An antibody Fv against a Flavobacteriaceae biotin/lipoyl-binding protein

The site on this biotin/lipoyl-binding protein from Flavobacteriaceae posed a mixed chemical problem. Hydrophobic side chains on its strands lay beside loops rich in threonine, asparagine and glutamine, with lysines nearby. A binder had to cover the greasy surface while finding partners for the polar groups it stripped of water.

Target sequence: MEKKGTTSTQTETKLEKGKTQSIFLPTTGNQRGFILTKWYVKPGDIVKSGDVICEIENKKITMEFETFYSGKIVNTCRLNQKLTNGTEIVKIVGI

Starting antibody Fv: VH: QVQLQESGAEVMKPGASVKISCKATGYTFTNYNMEWVKQRPGHGLEWIGEIDPGDGDTYYNEKFKGKATFTADTSSNTAYMQLSSLTSEDSAVYYCARLFFWTEYWGQGTTLTVSS VL: DIELTQSPATLSVTPGDSVSLSCRASQSIKNLLHWYQQKSHESPRLLIKYALVLLSGIPSRFSGSGSGTDFTLSINSVETEDFGMYFCQQISSAPVTFGGGTKLEIK

The predicted pose of the binder on its target:
């Protein structure tokens, strides 16, 4: 099973204090079957852009999922949750 | 490094069929869907659909059902798009692309000209 | 299908000007919008993901904003290499759709 990160290197994106952003699972039609298999963070944790926060996988690949945003974790989807198009994986608030 | 190499430009007559190829290198071909995109001047980019080369599963934009047919050859790591019953509306640049989430790789584009 | 409407169709500017390009979705797509640049005779290039996240290697003069249905790509102090086409793309719902594009051209 091939393991891939979710991003190329990116410029750190700062959120204004108190503003939230979510990372949603995007769609490409029939790209599906992903399950969230591991969390590295929990609500309350402080993260920086580029930190690996979870793993998702389907029958072909395991994907290390990085946050785009620096801030505090507010909400996460559940361990072993099946991920469908537009599922909110994580919500982060600026600090 | 991921590369997608498309077949060369085509000039076709109305009513014909054409098959555009997209050879993939630098990654496990069967692990990622291949996307196809049409671009005409003044019409922007149109997503035609995708194929899973691992099992041959396809998903077509309804607009292109009956026009486009996708196949893949895992022995040569090559995806194909066939366009049938060509009309002047099919004149465009056609891209293959691997658009896995926000990582993107595009072929160089294949120009198709259908002249009456 | 989710329709993306880009405006204006053409922006004619002088290098050094700042511009804003609009993309409006026919229904909420949350923040699931990407911005692409396409220069003449080239394949599209991803600039911004998730409406506001700038990809590595993209100059900081580019920025994105918006959510829901109204999105903006801004270029602060346009440079000569910025001329070309700009497309938005939604990834909220299949089929994947693109806007009609905005042409950024030299005045």
């Amino acid at each position: 099973m091939e393991k891939k990160g979710t991003t190329s290197t990116q410029t750190e994106t700062k959120l204004e204090k108190g503003k939230t952003q979510s990372i949603f699972l995007p769609t490409t039609g029939n790209q599906r079957g992903f399950i969230l298999t591991k969390w590295y963070v929990k609500p309350g944790d402080i993260v920086k852009s580029g930190d690996v926060i979870c793993e998702i996988e389907n029958k072909k690949i395991t994907m290390e999922f990085e946050t785009f945003y620096s801030g505090k974790i507010v909400n996460t989807c559940r361990l072993n949750q099946k991920l469908t198009n537009g599922t909110e994986i994580v919500k982060i608030v600026g600090i | 490094q991921v590369q997608l190499q498309e077949s060369g430009a085509e000039v076709m007559k109305p009513g014909a069929s054409v098959k555009i190829s997209c050879k993939a290198t630098g990654y496990t071909f069967t692990n990622y869907n291949m996307e196809w995109v049409k671009q005409r001047p003044g019409h922007g980019l149109e997503w035609i659909g995708e194929i899973d080369p691992g099992d041959g599963d396809t998903y077509y934009n309804e607009k292109f059902k009956g026009k486009a047919t996708f196949t893949a050859d895992t022995s040569s790591n090559t995806a194909y798009m066939q366009l049938s019953s060509l009309t002047s509306e099919d004149s465009a640049v056609y891209y293959c692309a691997r658009l896995f989430f926000w990582t993107e790789y595009w072929g160089q584009g294949t120009t198709l000209t259908v002249s009456s | 299908d989710i329709e993306l409407t880009q405006s204006p169709a053409t922006l004619s500017v002088t290098p050094g000007d700042s511009v804003s390009l609009s993309c409006r979705a026919s229904q909420s797509i949350k923040n699931l919008l990407h911005w692409y640049q396409q220069k003449s005779h080239e394949s599209p290039r991803l600039l911004i993901k998730y409406a506001l996240v700038l990809l590595s290697g993209i100059p900081s003069r580019f920025s994105g904003s918006g959510s829901g249905t109204d999105f903006t790509l801004s270029i602060n102090s346009v440079e000569t290499e910025d001329f070309g086409m700009y497309f938005c793309q939604q990834i909220s719902s299949a089929p994947v759709t693109f806007g009609g594009g905005t042409k950024l051209e030299i005045k």

All structures and binding changes described here were computed, and none was measured in the laboratory. Heavy- and light-chain residues carry the prefixes H: and L:, target residues carry none, and numbering runs sequentially along each chain.

The first variant, H:F100Y, altered a CDR-H3 phenylalanine that lay against Q31, F34, I61 and M63. Its predicted effect was to weaken binding. Tyrosine lost the contact with F34, and its neighbours lost I56 and P26. The added hydroxyl was probably hard to accommodate in this largely hydrophobic patch.

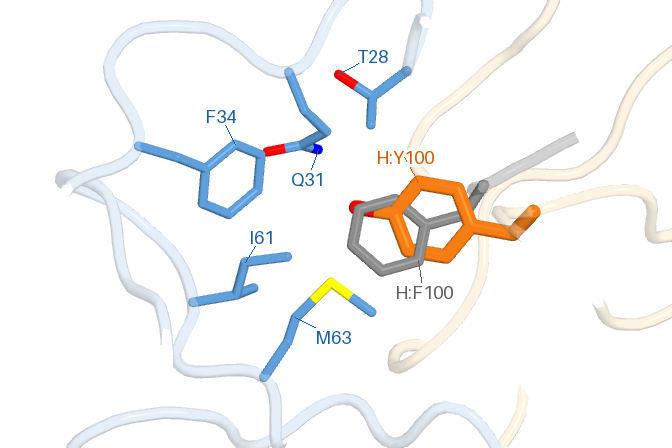
H:F100Y near T28, Q31, F34, I61 and M63, with the old side chain gray, the new one orange and target residues blue. Throughout, dashed lines are the polar contacts of just the one model drawn; a bond that most other predictions lack is treated as absent in the text.

Returning to the start, the next variant paired L:L54R with L:S92L. The leucine had only grazed Q10 and T11, and the serine T27 and N85. The modelled complex appeared more stable, and both edits were kept. Arginine remained peripheral, whereas the backbone of L:L92 hydrogen-bonded to T27 and N85. A better-seated CDR-L3 may explain the gain, although the edits were not tested separately.

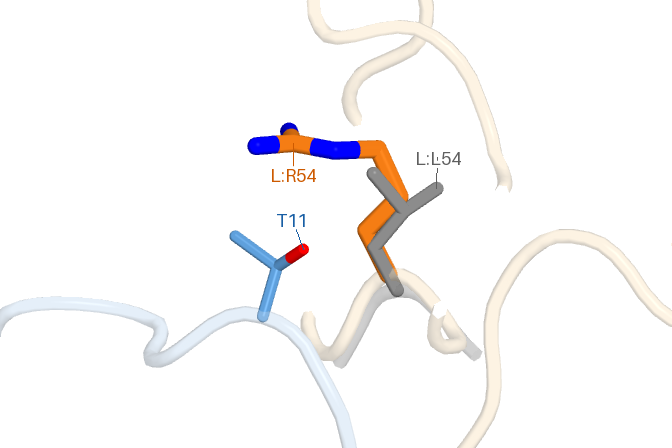
L:L54R beside T11.

H:T28N and H:D52Q together replaced a hydrogen-bond partner of E2 and a salt-bridge partner of K60. This variant was predicted to bind about as well as the best design so far, and was set aside. Both interactions disappeared, and the glutamine settled against Q31. Exposed polar pairs often yield little, because water competes for them.

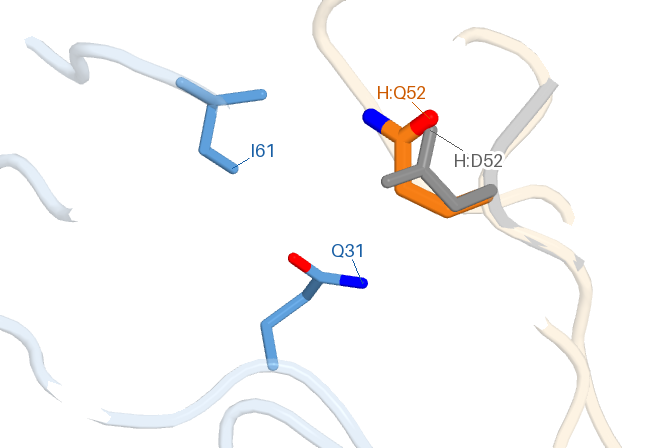
H:D52Q near Q31 and I61, with the earlier binder laid onto the new pose.

L:L32Y enlarged a CDR-L1 leucine that rested on F24 and P26. The computed effect was a severe weakening of binding. No reliable pose emerged, so new contacts could not be read. The rigid phenol may have been too bulky for the space that leucine filled.

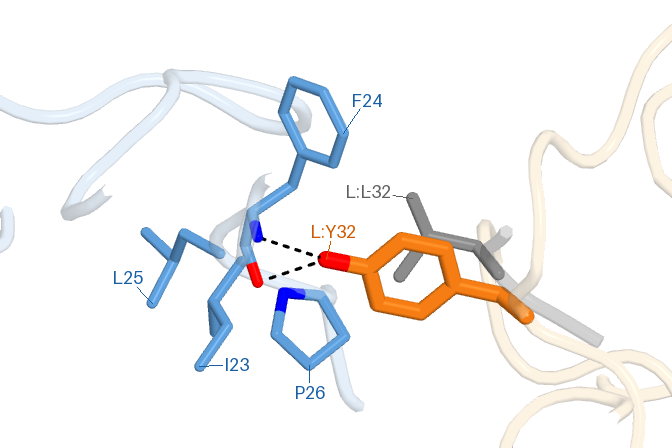
L:L32Y near I23, F24, L25 and P26.

L:L32Y was then combined with L:S56N and L:I91V. The serine had touched Q10, while the isoleucine lay on P26 and shared a backbone hydrogen bond with T27. The modelled complex appeared far less stable than that of the best design so far. Its arrangement was uncertain, and since tyrosine alone could account for the loss, little was learned about the other edits.

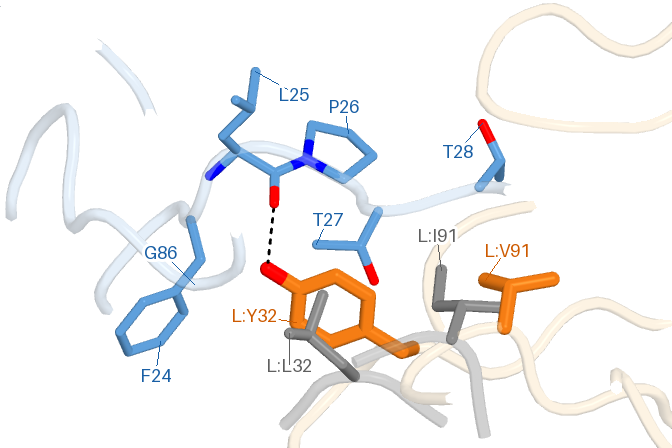
L:L32Y and L:I91V near F24, L25, P26, T27, T28 and G86.

L:I91F placed a ring at that same CDR-L3 position beside P26 and T27. In predicted binding, the variant was essentially no different from the best design so far, which was retained. Phenylalanine preserved both the packing and the backbone hydrogen bond, suggesting that there was room for a larger side chain but no reward for it.

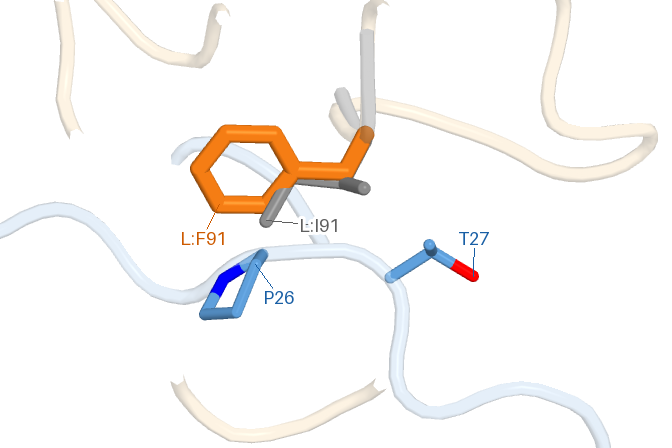
L:I91F beside P26 and T27.

L:L92Q made a polar residue of the leucine whose backbone bonded to T27 and N85. The edit was predicted to weaken binding and was dropped. Glutamine, like the original serine, hardly reached either residue. Leucine may therefore have acted indirectly, holding the main chain where it could make those bonds.

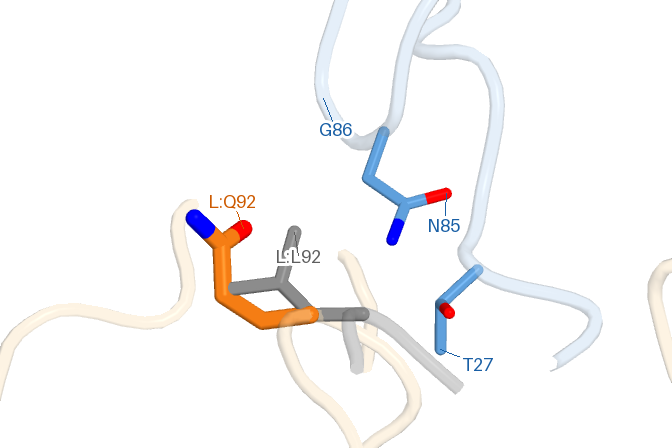
L:L92Q near T27, N85 and G86.

L:Y50R replaced a CDR-L2 tyrosine that packed against F68 and hydrogen-bonded to the backbone of F24. Carrying arginine, the modelled complex appeared far less stable. The new residue kept both interactions and also reached P26, so the contacts alone did not explain the loss. Burying a charge among nonpolar rings was a plausible cost.

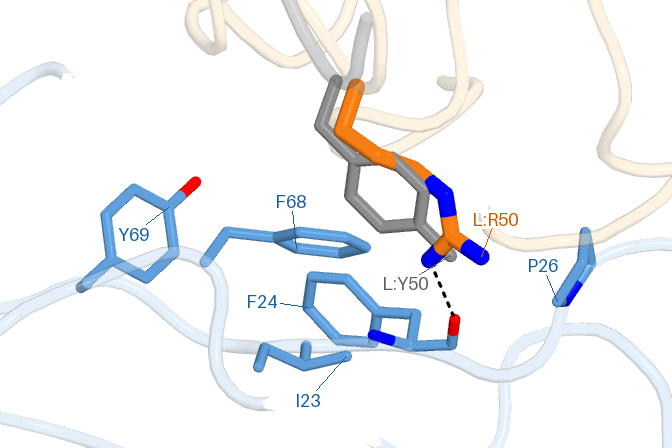
L:Y50R among I23, F24, P26, F68 and Y69.

Another variant joined H:E50T to L:L32Y. The glutamate had lain against G29 and N30, bonding to the backbone of the latter, and the leucine had covered F24 and P26. This was a far weaker predicted binder than the best design so far. No pose could be trusted, and the known cost of the tyrosine masked any effect of the threonine.

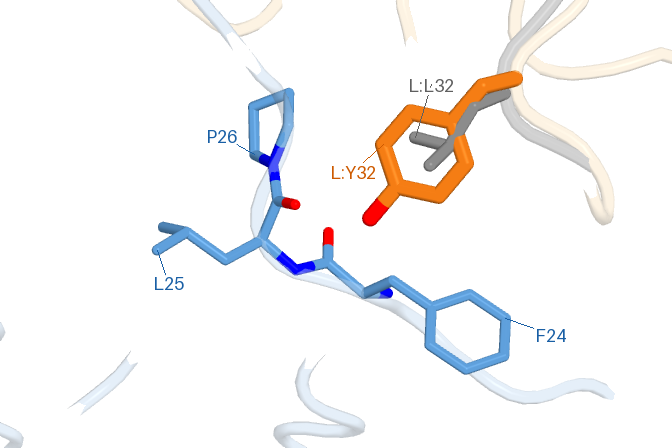
L:L32Y near F24, L25 and P26.

H:T28S, L:V53L and L:L55F came together. The original residues had, respectively, bonded to E2, packed against F68 and Y69, and brushed Q10. Their combined effect was to leave predicted binding much as it was, and none was kept. Leucine extended to T11, while serine and phenylalanine made no lasting contact. These positions seemed tolerant, though small effects could have cancelled.

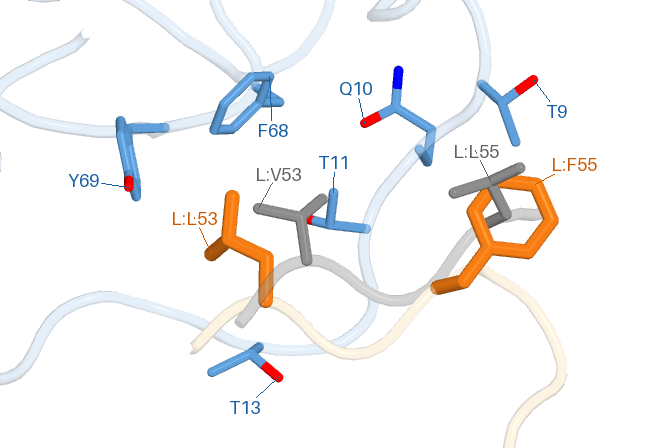
L:V53L and L:L55F near T9, Q10, T11, T13, F68 and Y69.

H:D57I was paired with L:S56V. The aspartate had hydrogen-bonded to N30 and formed a salt bridge with R32, and the serine had touched Q10. The modelled complex appeared about as stable as that of the best design so far, which stood. Isoleucine gave up the polar interactions, while valine lay along Q10 and T11. Either the salt bridge was worth little or gains elsewhere offset it.

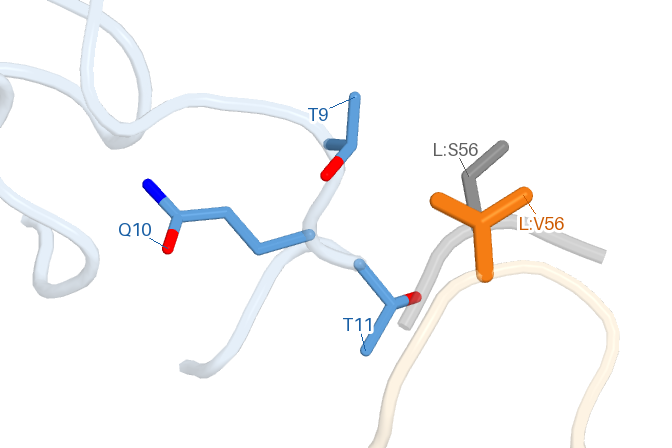
L:S56V beside T9, Q10 and T11.

L:K49S and L:I91N changed a framework lysine lying on F68 and the isoleucine adjoining P26 and T27. The variant was predicted to bind much like the best design so far and was not adopted. Serine lost touch with the target, but asparagine kept the contacts of isoleucine. The bond to T27 used the main chain, which probably explained why such different side chains served.

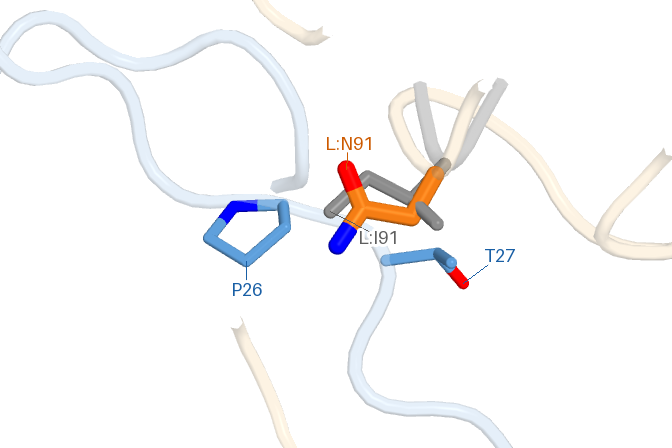
L:I91N beside P26 and T27.

H:N33D put a charge on a CDR-H1 residue that hydrogen-bonded to N30 and Q31. The edit left computed binding about the same and was not retained. Aspartate still bonded to Q31 and to the backbone of N30, so an acceptor of similar size apparently sufficed.

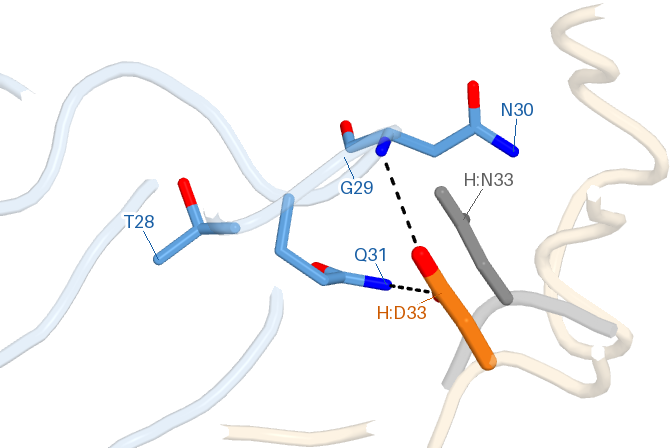
H:N33D near T28, G29, N30 and Q31.

H:N33D was next combined with L:L32F and L:S56V, altering the partners of N30 and Q31, of F24 and P26, and of Q10. The modelled complex appeared far less stable and had no dependable pose. Because the aspartate and valine had each been tolerated before, suspicion fell on phenylalanine. Ring bulk, even without a hydroxyl, seemed to suit this position poorly.

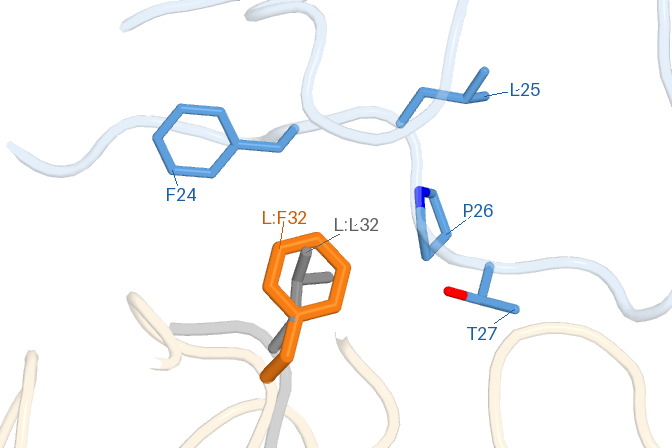
L:L32F near F24, L25, P26 and T27.

L:S93N lengthened a CDR-L3 serine that made only glancing contact with T27 and N85. The variant was a stronger predicted binder and became the best design so far. Asparagine hydrogen-bonded to N85, probably because its amide spanned a gap that serine could not. CDR-H1 also gained bonds to K3, K4 and T6, so the benefit may not have been wholly local.

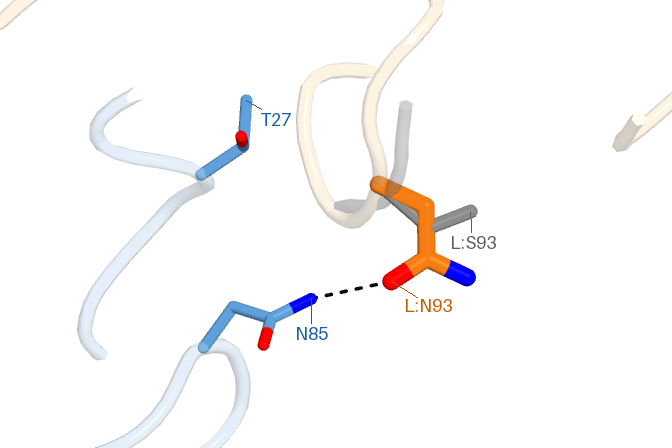
L:S93N beside T27 and N85.

On this new background, L:L52M changed a CDR-L2 leucine that rested against Q21. Predicted binding stayed about level, and the edit was put aside. The flexible methionine reached L15 and Y69 as well, but contacts were lost elsewhere, and the wider coverage apparently brought no net benefit.

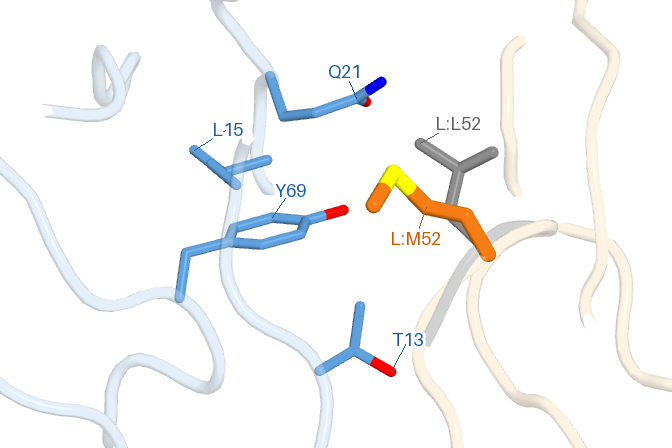
L:L52M among T13, L15, Q21 and Y69.

H:N31S, H:F101L and L:L32G each shortened or shrank a side chain. The asparagine had bonded to the backbone of K4, the phenylalanine had packed against T28, F34 and M63, and the leucine against F24 and P26. The modelled complex appeared far less stable than that of the best design so far. Serine scarcely met the target, H:L101 shifted to T7 and P26, and glycine made no steady contact. Lost hydrophobic packing was the likely cause, although it could not be assigned to one edit.

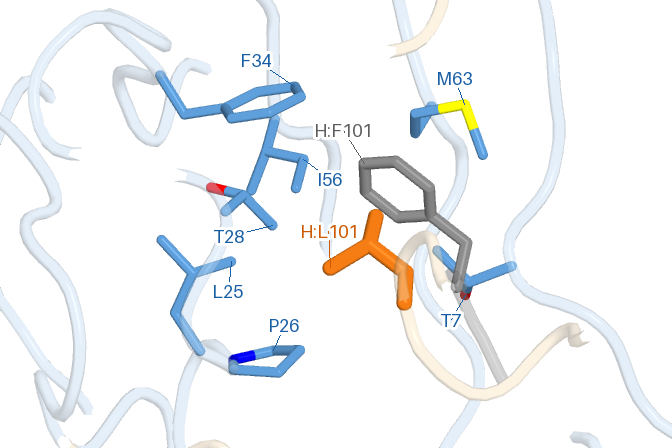
H:F101L near T7, L25, P26, T28, F34, I56 and M63.

H:T103E was combined with L:L52M and L:I91A. The threonine had skimmed T7, S8 and T9, the leucine had touched Q21, and the isoleucine had engaged P26 and T27. The variant was predicted to bind more strongly than the best design so far, and all three edits were kept. Glutamate formed a salt bridge with K4, methionine stayed on Q21, and alanine lost P26 but retained the backbone bond to T27. The glutamate may have eased repulsion between K4 and the nearby H:R98, but its contribution was not isolated.

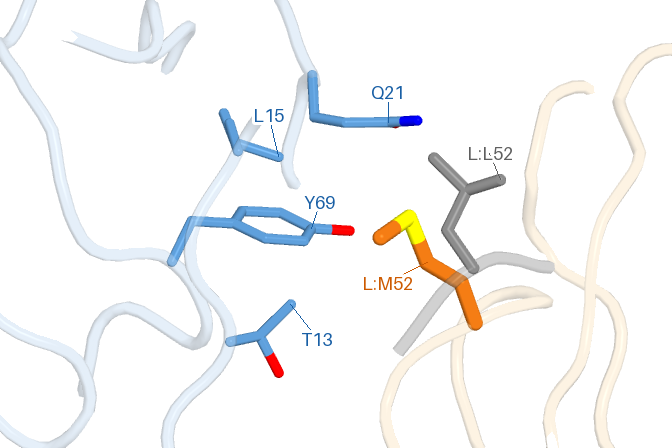
L:L52M alongside T13, L15, Q21 and Y69.

This last variant was the best overall, with far better predicted binding than the start and a confidently modelled interface. It carried H:T103E, L:L52M, L:L54R, L:I91A, L:S92L and L:S93N.

Final antibody Fv: VH: QVQLQESGAEVMKPGASVKISCKATGYTFTNYNMEWVKQRPGHGLEWIGEIDPGDGDTYYNEKFKGKATFTADTSSNTAYMQLSSLTSEDSAVYYCARLFFWEEYWGQGTTLTVSS VL: DIELTQSPATLSVTPGDSVSLSCRASQSIKNLLHWYQQKSHESPRLLIKYAMVRLSGIPSRFSGSGSGTDFTLSINSVETEDFGMYFCQQALNAPVTFGGGTKLEIK

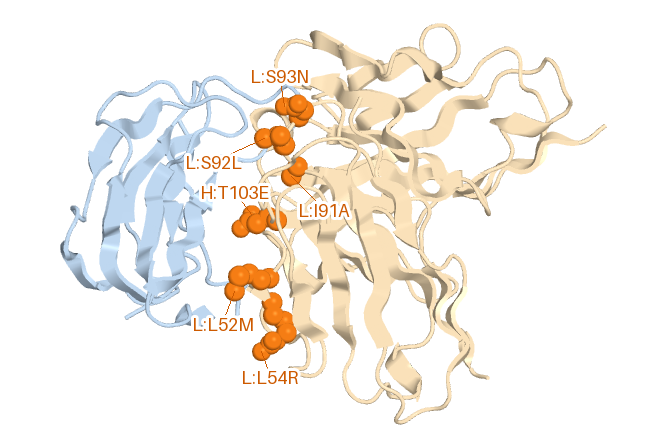
The whole final complex, with the target pale blue, the binder pale orange and side chains that differ from the start as orange spheres.

Taken together, the predictions favored a closely fitted hydrophobic centre. H:F100, H:F101 and H:W102 covered the patch around F34, I61, M63 and F65, and phenylalanine was preferred to tyrosine at H:100. The surface of F24 and P26 called for leucine at L:32, and F68 was better matched by tyrosine than by arginine at L:50. Aromatic rings at L:32 were to be avoided, as was shrinking that residue together with H:F101.

Around this centre, the predictions favored leucine at L:92 and asparagine at L:93, near T27 and N85, although their hydrogen bonds were not evident in the final model. An acid at H:103, facing K4, was a plausible further asset. L:91 accepted varied side chains while its backbone met T27, and greater bulk in CDR-L2 brought no clear gain in predicted binding by itself.